The binder covered an acidic helix and the edge of a neighbouring strand on a GYD domain-containing protein from the Terrabacteria group. All structures and changes in binding described here were predicted by computation, and none was measured.

Target sequence: MPHYVTLMRWTSQGVAGLPAWRERVEDGEQIISEAGGSLVGVYVTLGRYDVVEIFEAPDDETAAEIILKLQRHGAEHTETLRAFTREEAEEIIRKL

Starting nanobody (VHH): QLQLVESGGGLVQPGGSLRLSCAASGFKFSYYYMAWVRQPHGKGLEYIATISIRGRLIWYSDSVKGRFTISRDNAKNTLYLQMNSLKPEDTAMYYCARLRGYNKRGYIFYKGQGTQVTVSS

Co-folded model of the target and the binder:
Amino acid sequence: MPHYVTLMRWTSQGVAGLPAWRERVEDGEQIISEAGGSLVGVYVTLGRYDVVEIFEAPDDETAAEIILKLQRHGAEHTETLRAFTREEAEEIIRKL
Amino acid sequence: QLQLVESGGGLVQPGGSLRLSCAASGFKFSYYYMAWVRQPHGKGLEYIATISIRGRLIWYSDSVKGRFTISRDNAKNTLYLQMNSLKPEDTAMYYCARLRGYNKRGYIFYKGQGTQVTVSS
């Protein structure tokens, strides 16, 4: 199943709502799951980004739906990358 | 100290129902995904059901889906398993488990001592 890496920076609203961050992550996981995807990992990070989230989705259209639903909450600015696992990348590279 | 205490097991006829409870203490119950796992005599652990912190996500194994219902009451620090349409294959020791992680693939950090469920004629 395709992987996606979402890089997040909290908005002012997102920072103000941090006491409920645990529930916010659960709500995000529900959005992913209901669309047919799976949450792979969530990391709070130092540096330019506040959170890195990794999920699986069936295709790019589904991933876009998930991202837009997450963005409607207004808690994060997001940048999303279509990602290949190490194993997928090795298969692509083998063809070179 | 950290405790998970299961109760509600017993002997029941095929087609019967039981409700298991798990009382949690010594940690912030509402912070953790919780699961029911079972171990048939002489076999390994089987994940049965998992529930997220507010119950927004619930997962069942195929062997129990449609017959069992996991729930939680965070105000009472209690996890439940409603078991309907019980089969002899459901005979096992049932454990309440606290998971590490925030999805259905969480690892067991703690489990209780278990409660026996026996389904026979």

Numbering runs sequentially along each chain and follows no antibody scheme. At the start, the binder's CDR2 loop gathered S52, I53, R54 and R56 around target E26, with L57 farther along the helix. In CDR1, Y31 lay against target R22 and Y33 hydrogen-bonded to target E29. In CDR3, N103 bonded to the backbone of target L39. Each round was compared with the reference, the best design up to that point.

## Round 1: positions 56 and 102

R56→N and Y102→N together made predicted binding far weaker. Binder R56 had rested against target E26 and made a backbone hydrogen bond with it, while Y102 only grazed target E29. The variant could not be placed reliably on the target, and neither edit could be blamed alone.

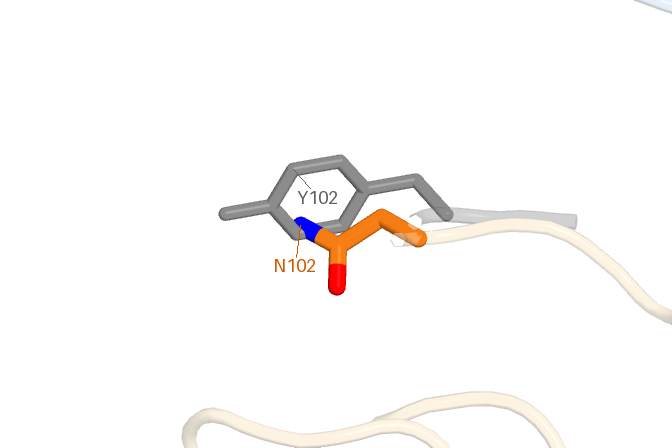
Y102→N is laid onto the earlier pose, with the old side chain gray and the new one orange; target residues, blue in other close-ups, are too distant to appear. Dashes in these pictures mark polar contacts in a single prediction; the text counts only contacts that most of the models share.

## Round 2: positions 31 and 54

With Y31→F and R54→P, predicted affinity was far lower. Binder R54 had formed salt bridges with target E26 and D27 and a hydrogen bond to the E23 backbone. No dependable pose remained. Proline removes the charge and constrains the loop, making it a likelier cause than the loss of a hydroxyl at binder position 31, though the edits were not separated.

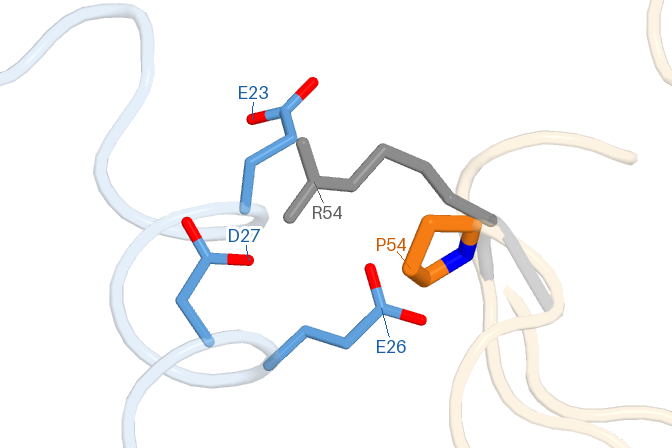
R54→P is laid onto the earlier pose beside target E23, E26 and D27.

## Round 3: positions 28 and 106

K28→T and G106→R gave stronger predicted binding, and both were carried forward. Binder position 28 had no steady contact before or after. In CDR3, R106 formed a salt bridge with target E29 where glycine had made no lasting contact, and binder K104 gained another with target E56. These charge pairs plausibly explained the gain, although a contribution from T28 could not be excluded.

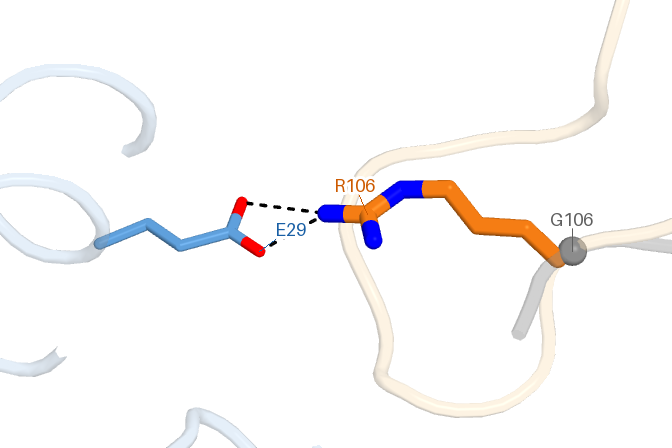
G106→R is shown with target E29.

## Round 4: positions 31 and 109

The pair Y31→W and F109→D raised predicted affinity and entered the reference. Binder W31 lay against target R22 as tyrosine had, while position 109 made no stable contact in either form. Elsewhere, binder Y102 settled against target V40. A broader ring may suit the arginine's flat end, but the contacts did not reveal which edit helped.

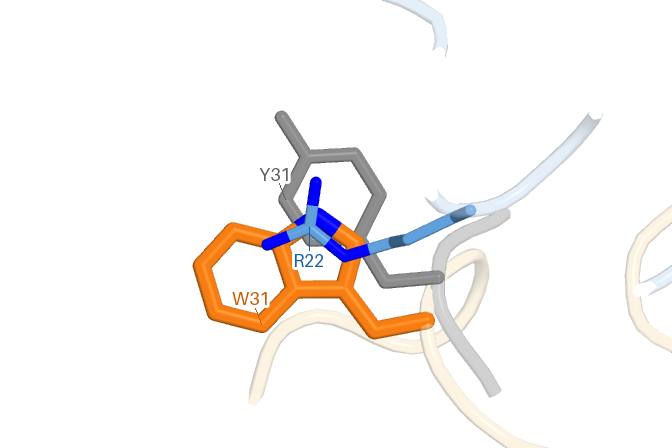
Y31→W is shown with target R22.

## Round 5: position 57

L57→D left predicted binding far weaker. The binder's leucine had leaned on target E29 and Q30, and the aspartate variant had no convincing pose. The edit shortened a nonpolar side chain and put negative charge near a glutamate, both probably unfavourable.

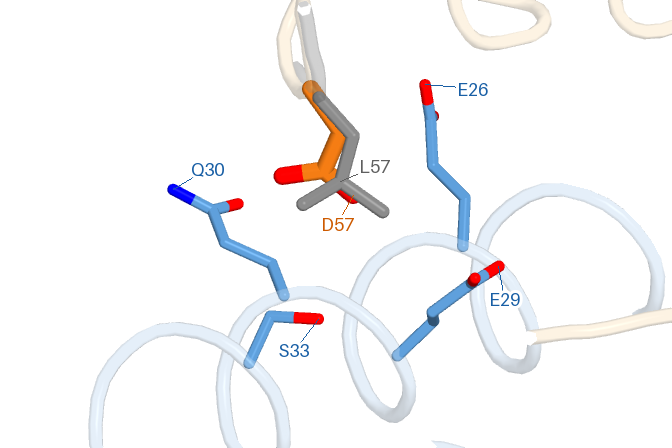
L57→D is laid onto the earlier pose near target E26, E29, Q30 and S33.

## Round 6: position 52

Predicted affinity was much lower after S52→R. The binder's serine had fitted against target E26 and hydrogen-bonded to it, whereas the variant found no reliable placement. Arginine complements an acidic helix in charge, so the likely problem was its size.

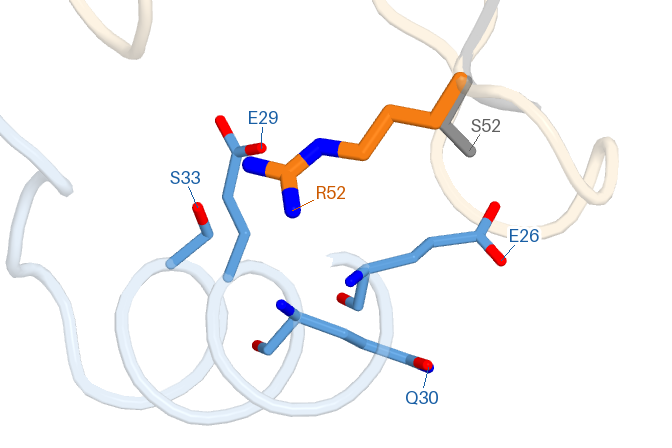
S52→R is laid onto the earlier pose near target E26, E29, Q30 and S33.

## Round 7: position 57

L57→N produced far weaker predicted binding. Leucine's packing against target E29 and Q30 gave way to an uncertain pose, as it had with aspartate. Because asparagine is neutral, repulsion could not explain both results, and the loss of nonpolar surface was the more plausible common cause.

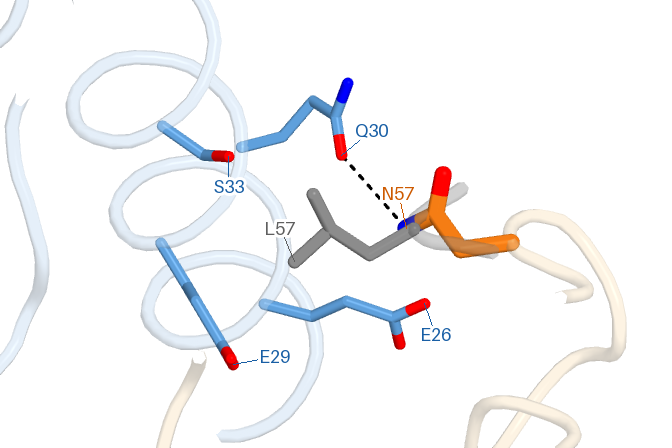
L57→N is shown with target E26, E29, Q30 and S33.

## Round 8: position 53

With I53→W, predicted affinity fell sharply. Binder I53 had nestled among target R22, E23 and E26, with a backbone hydrogen bond to E26. The variant had no trustworthy pose, suggesting that this spot on the helix could not accommodate a large, rigid ring.

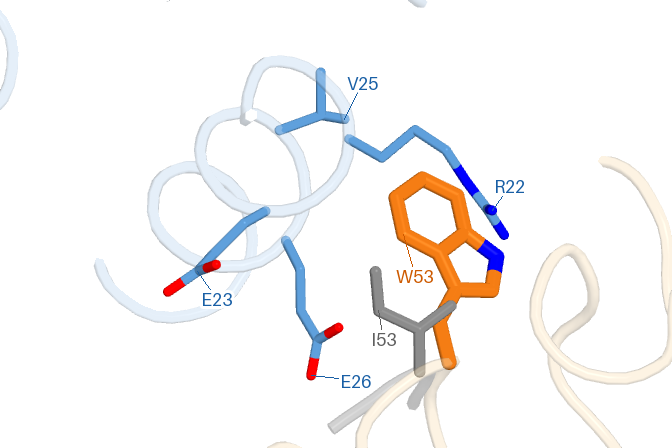
I53→W is shown with target R22, E23, V25 and E26.

## Round 9: positions 31 and 54

Combining W31→Y with R54→S made predicted binding much weaker. Binder Y31 still lay against target R22 and added a hydrogen bond to it. S54 hydrogen-bonded to target E26 but lacked arginine's salt bridges to E26 and D27 and its contacts with E23.

The neighbours shifted too: binder R56 lost its hold on target E26, and L57 traded target E29 for E26. New contacts from binder Y102 and N103 to target E29 did not compensate. The pattern pointed to R54 as an anchor for CDR2, although the return to tyrosine may also have cost something.

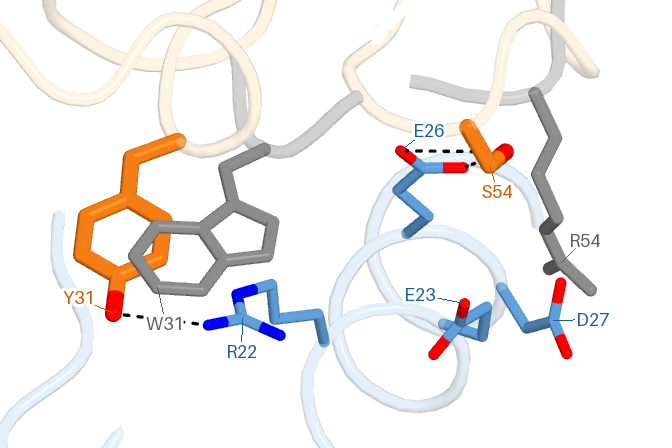
R54→S and W31→Y are shown with target R22, E23, E26 and D27.

## Round 10: positions 33 and 54

Y33→H and R54→K resulted in far lower predicted affinity. Binder Y33 had touched and hydrogen-bonded to target E29, and R54 had spanned target E23, E26 and D27. No clear pose emerged. Histidine has less reach than tyrosine, and lysine keeps the charge without arginine's spread of hydrogen-bond donors, so either edit could have been responsible.

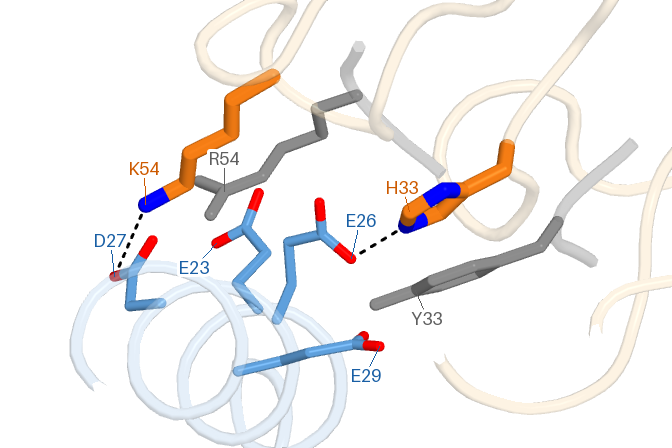
R54→K and Y33→H are shown with target E23, E26, D27 and E29.

## Round 11: position 55

G55→N weakened predicted binding. Both binder residues merely brushed target E26, so the contacts did not explain the loss. Glycine may allow a backbone shape that the CDR2 turn prefers.

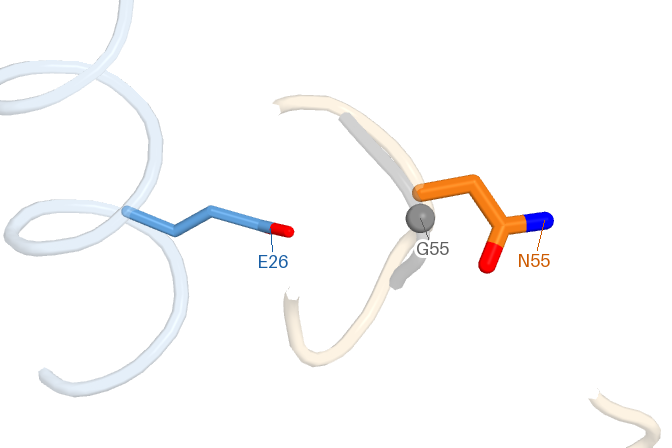
G55→N is shown with target E26.

## Round 12: position 106

After R106→F, predicted affinity was far lower. Phenylalanine could not replace the salt bridge to target E29, and the binder's placement became uncertain. Since earlier designs had held a pose with glycine here, the bulky ring probably imposed a penalty beyond the missing charge.

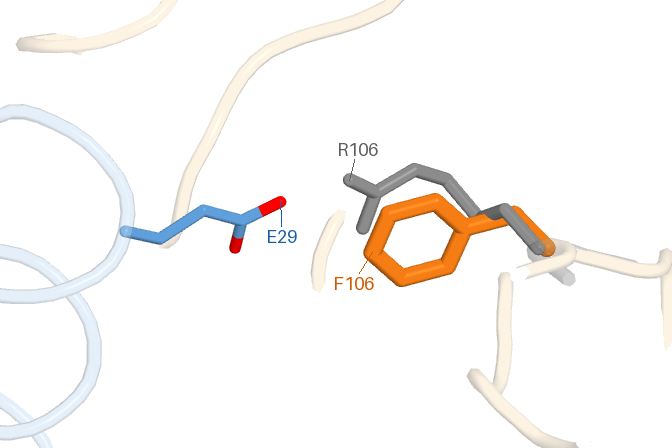
R106→F is laid onto the earlier pose beside target E29.

## Round 13: positions 52 and 102

S52→Y with Y102→W led to much weaker predicted binding. In the reference, binder S52 bonded to target E26, and Y102 lay along the target strand across L39, V40, G41 and V42. The variant yielded no credible pose. Crowding at position 52 would agree with the arginine result, but tryptophan might also have fitted the strand poorly.

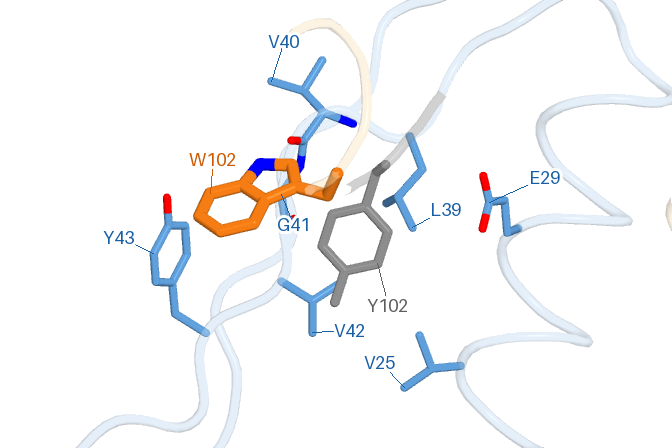
Y102→W is laid onto the earlier pose among target V25, E29, L39, V40, G41, V42 and Y43.

## Round 14: position 103

N103→G made predicted binding far stronger, and this variant became the reference. Binder N103 had by then been touching and hydrogen-bonding to target S38. G103 instead made a backbone hydrogen bond to target E29. Binder K104 took over target S38, with packing and a backbone hydrogen bond, and binder R105 gained a salt bridge to target E56. Removing a side chain apparently let CDR3 settle into a better fit across both helix and strands.

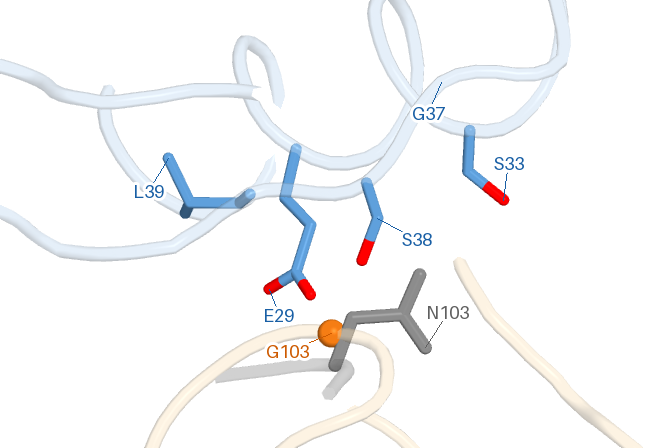
N103→G is shown with target E29, S33, G37, S38 and L39.

## Round 15: positions 31 and 52

For W31→L and S52→H, predicted affinity came out far lower. Binder W31 had covered target R22 and S52 had bonded to target E26, but the new residues could not be positioned with confidence. Like arginine and tyrosine, histidine may have been too large for position 52, though losing the ring at 31 could also have mattered.

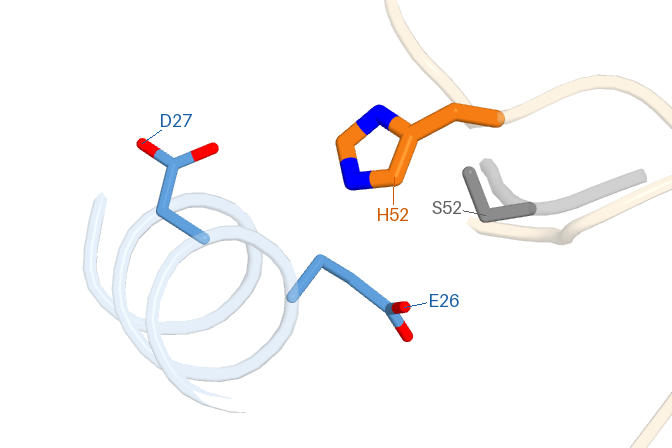
S52→H is shown with target E26 and D27.

## Round 16: position 106

R106→A gave weaker predicted binding. Alanine made no lasting contact, so the salt bridge to target E29 disappeared. Binder K104 also lost target S38, and Y102 lost target V40 while gaining E29, suggesting that arginine had helped position the whole loop. The pose survived, consistent with a small side chain being less disruptive here than phenylalanine.

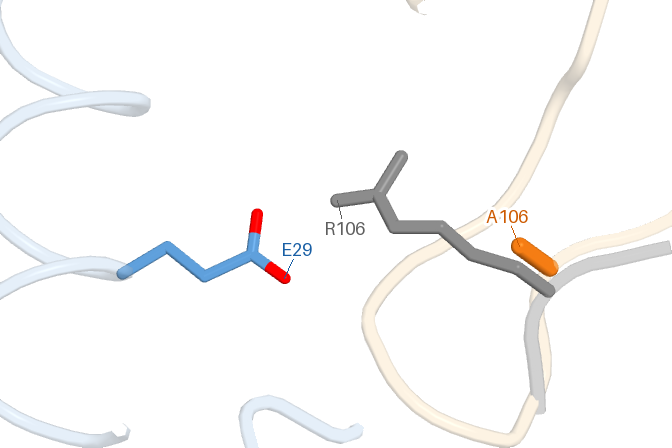
R106→A is shown with target E29.

## Round 17: positions 103 and 105

G103→D and R105→G lowered predicted affinity greatly. Binder G103 had bonded to target E29, while R105 had rested on target V40 and paired with target E56. The variant had no reliable pose. Adding an acid near a glutamate and removing a salt bridge were both plausible causes, and this round did not distinguish them.

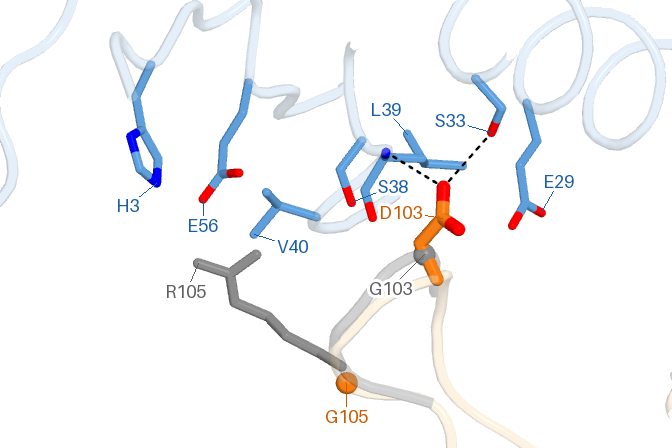
G103→D and R105→G are shown with target H3, E29, S33, S38, L39, V40 and E56.

## The resulting design and the target's preferences

The best design came from round 14 and carried K28→T, Y31→W, N103→G, G106→R and F109→D. Its predicted binding was far stronger than that of the start, and its interface was modelled with confidence.

Final sequence: QLQLVESGGGLVQPGGSLRLSCAASGFTFSWYYMAWVRQPHGKGLEYIATISIRGRLIWYSDSVKGRFTISRDNAKNTLYLQMNSLKPEDTAMYYCARLRGYGKRRYIDYKGQGTQVTVSS

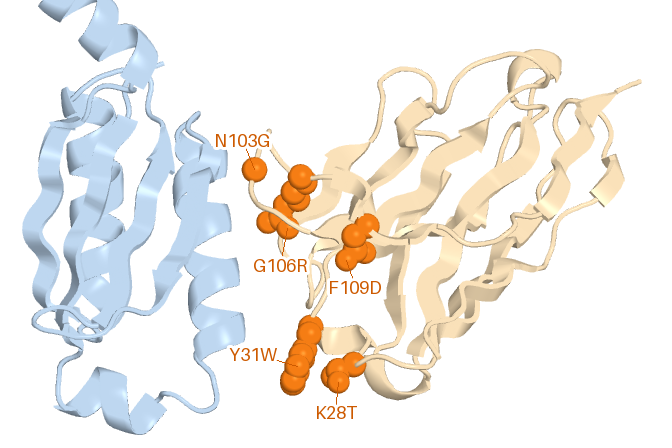
The final complex is shown with the target pale blue, the binder pale orange and the side chains that differ from the start as orange spheres.

Along the helix, the predictions favoured a closely fitted CDR2 around target E26: a small hydrogen-bonding S52, a compact nonpolar I53, glycine at 55 and nonpolar L57. Binder R54 supplied salt bridges to target E26 and D27. Binder R56, W31 and Y33 met target E26, R22 and E29 respectively. These three and R54 were changed only in pairs, so their individual importance was less certain.

In CDR3, the predictions favoured glycine at 103 and arginine at 106, both meeting target E29. The aromatic Y102 and the basic K104 and R105 extended the interface over the target strands, at S38 to V42 and E56. Binder T28 and D109 made no steady contact and had no demonstrated benefit of their own.

The predictions argued against bulk at binder positions 52 and 53, short polar side chains at 57, and giving up the arginines that faced target acids, especially for a ring at 106. Positive charge appeared to suit this surface only where the side chain had room to fit.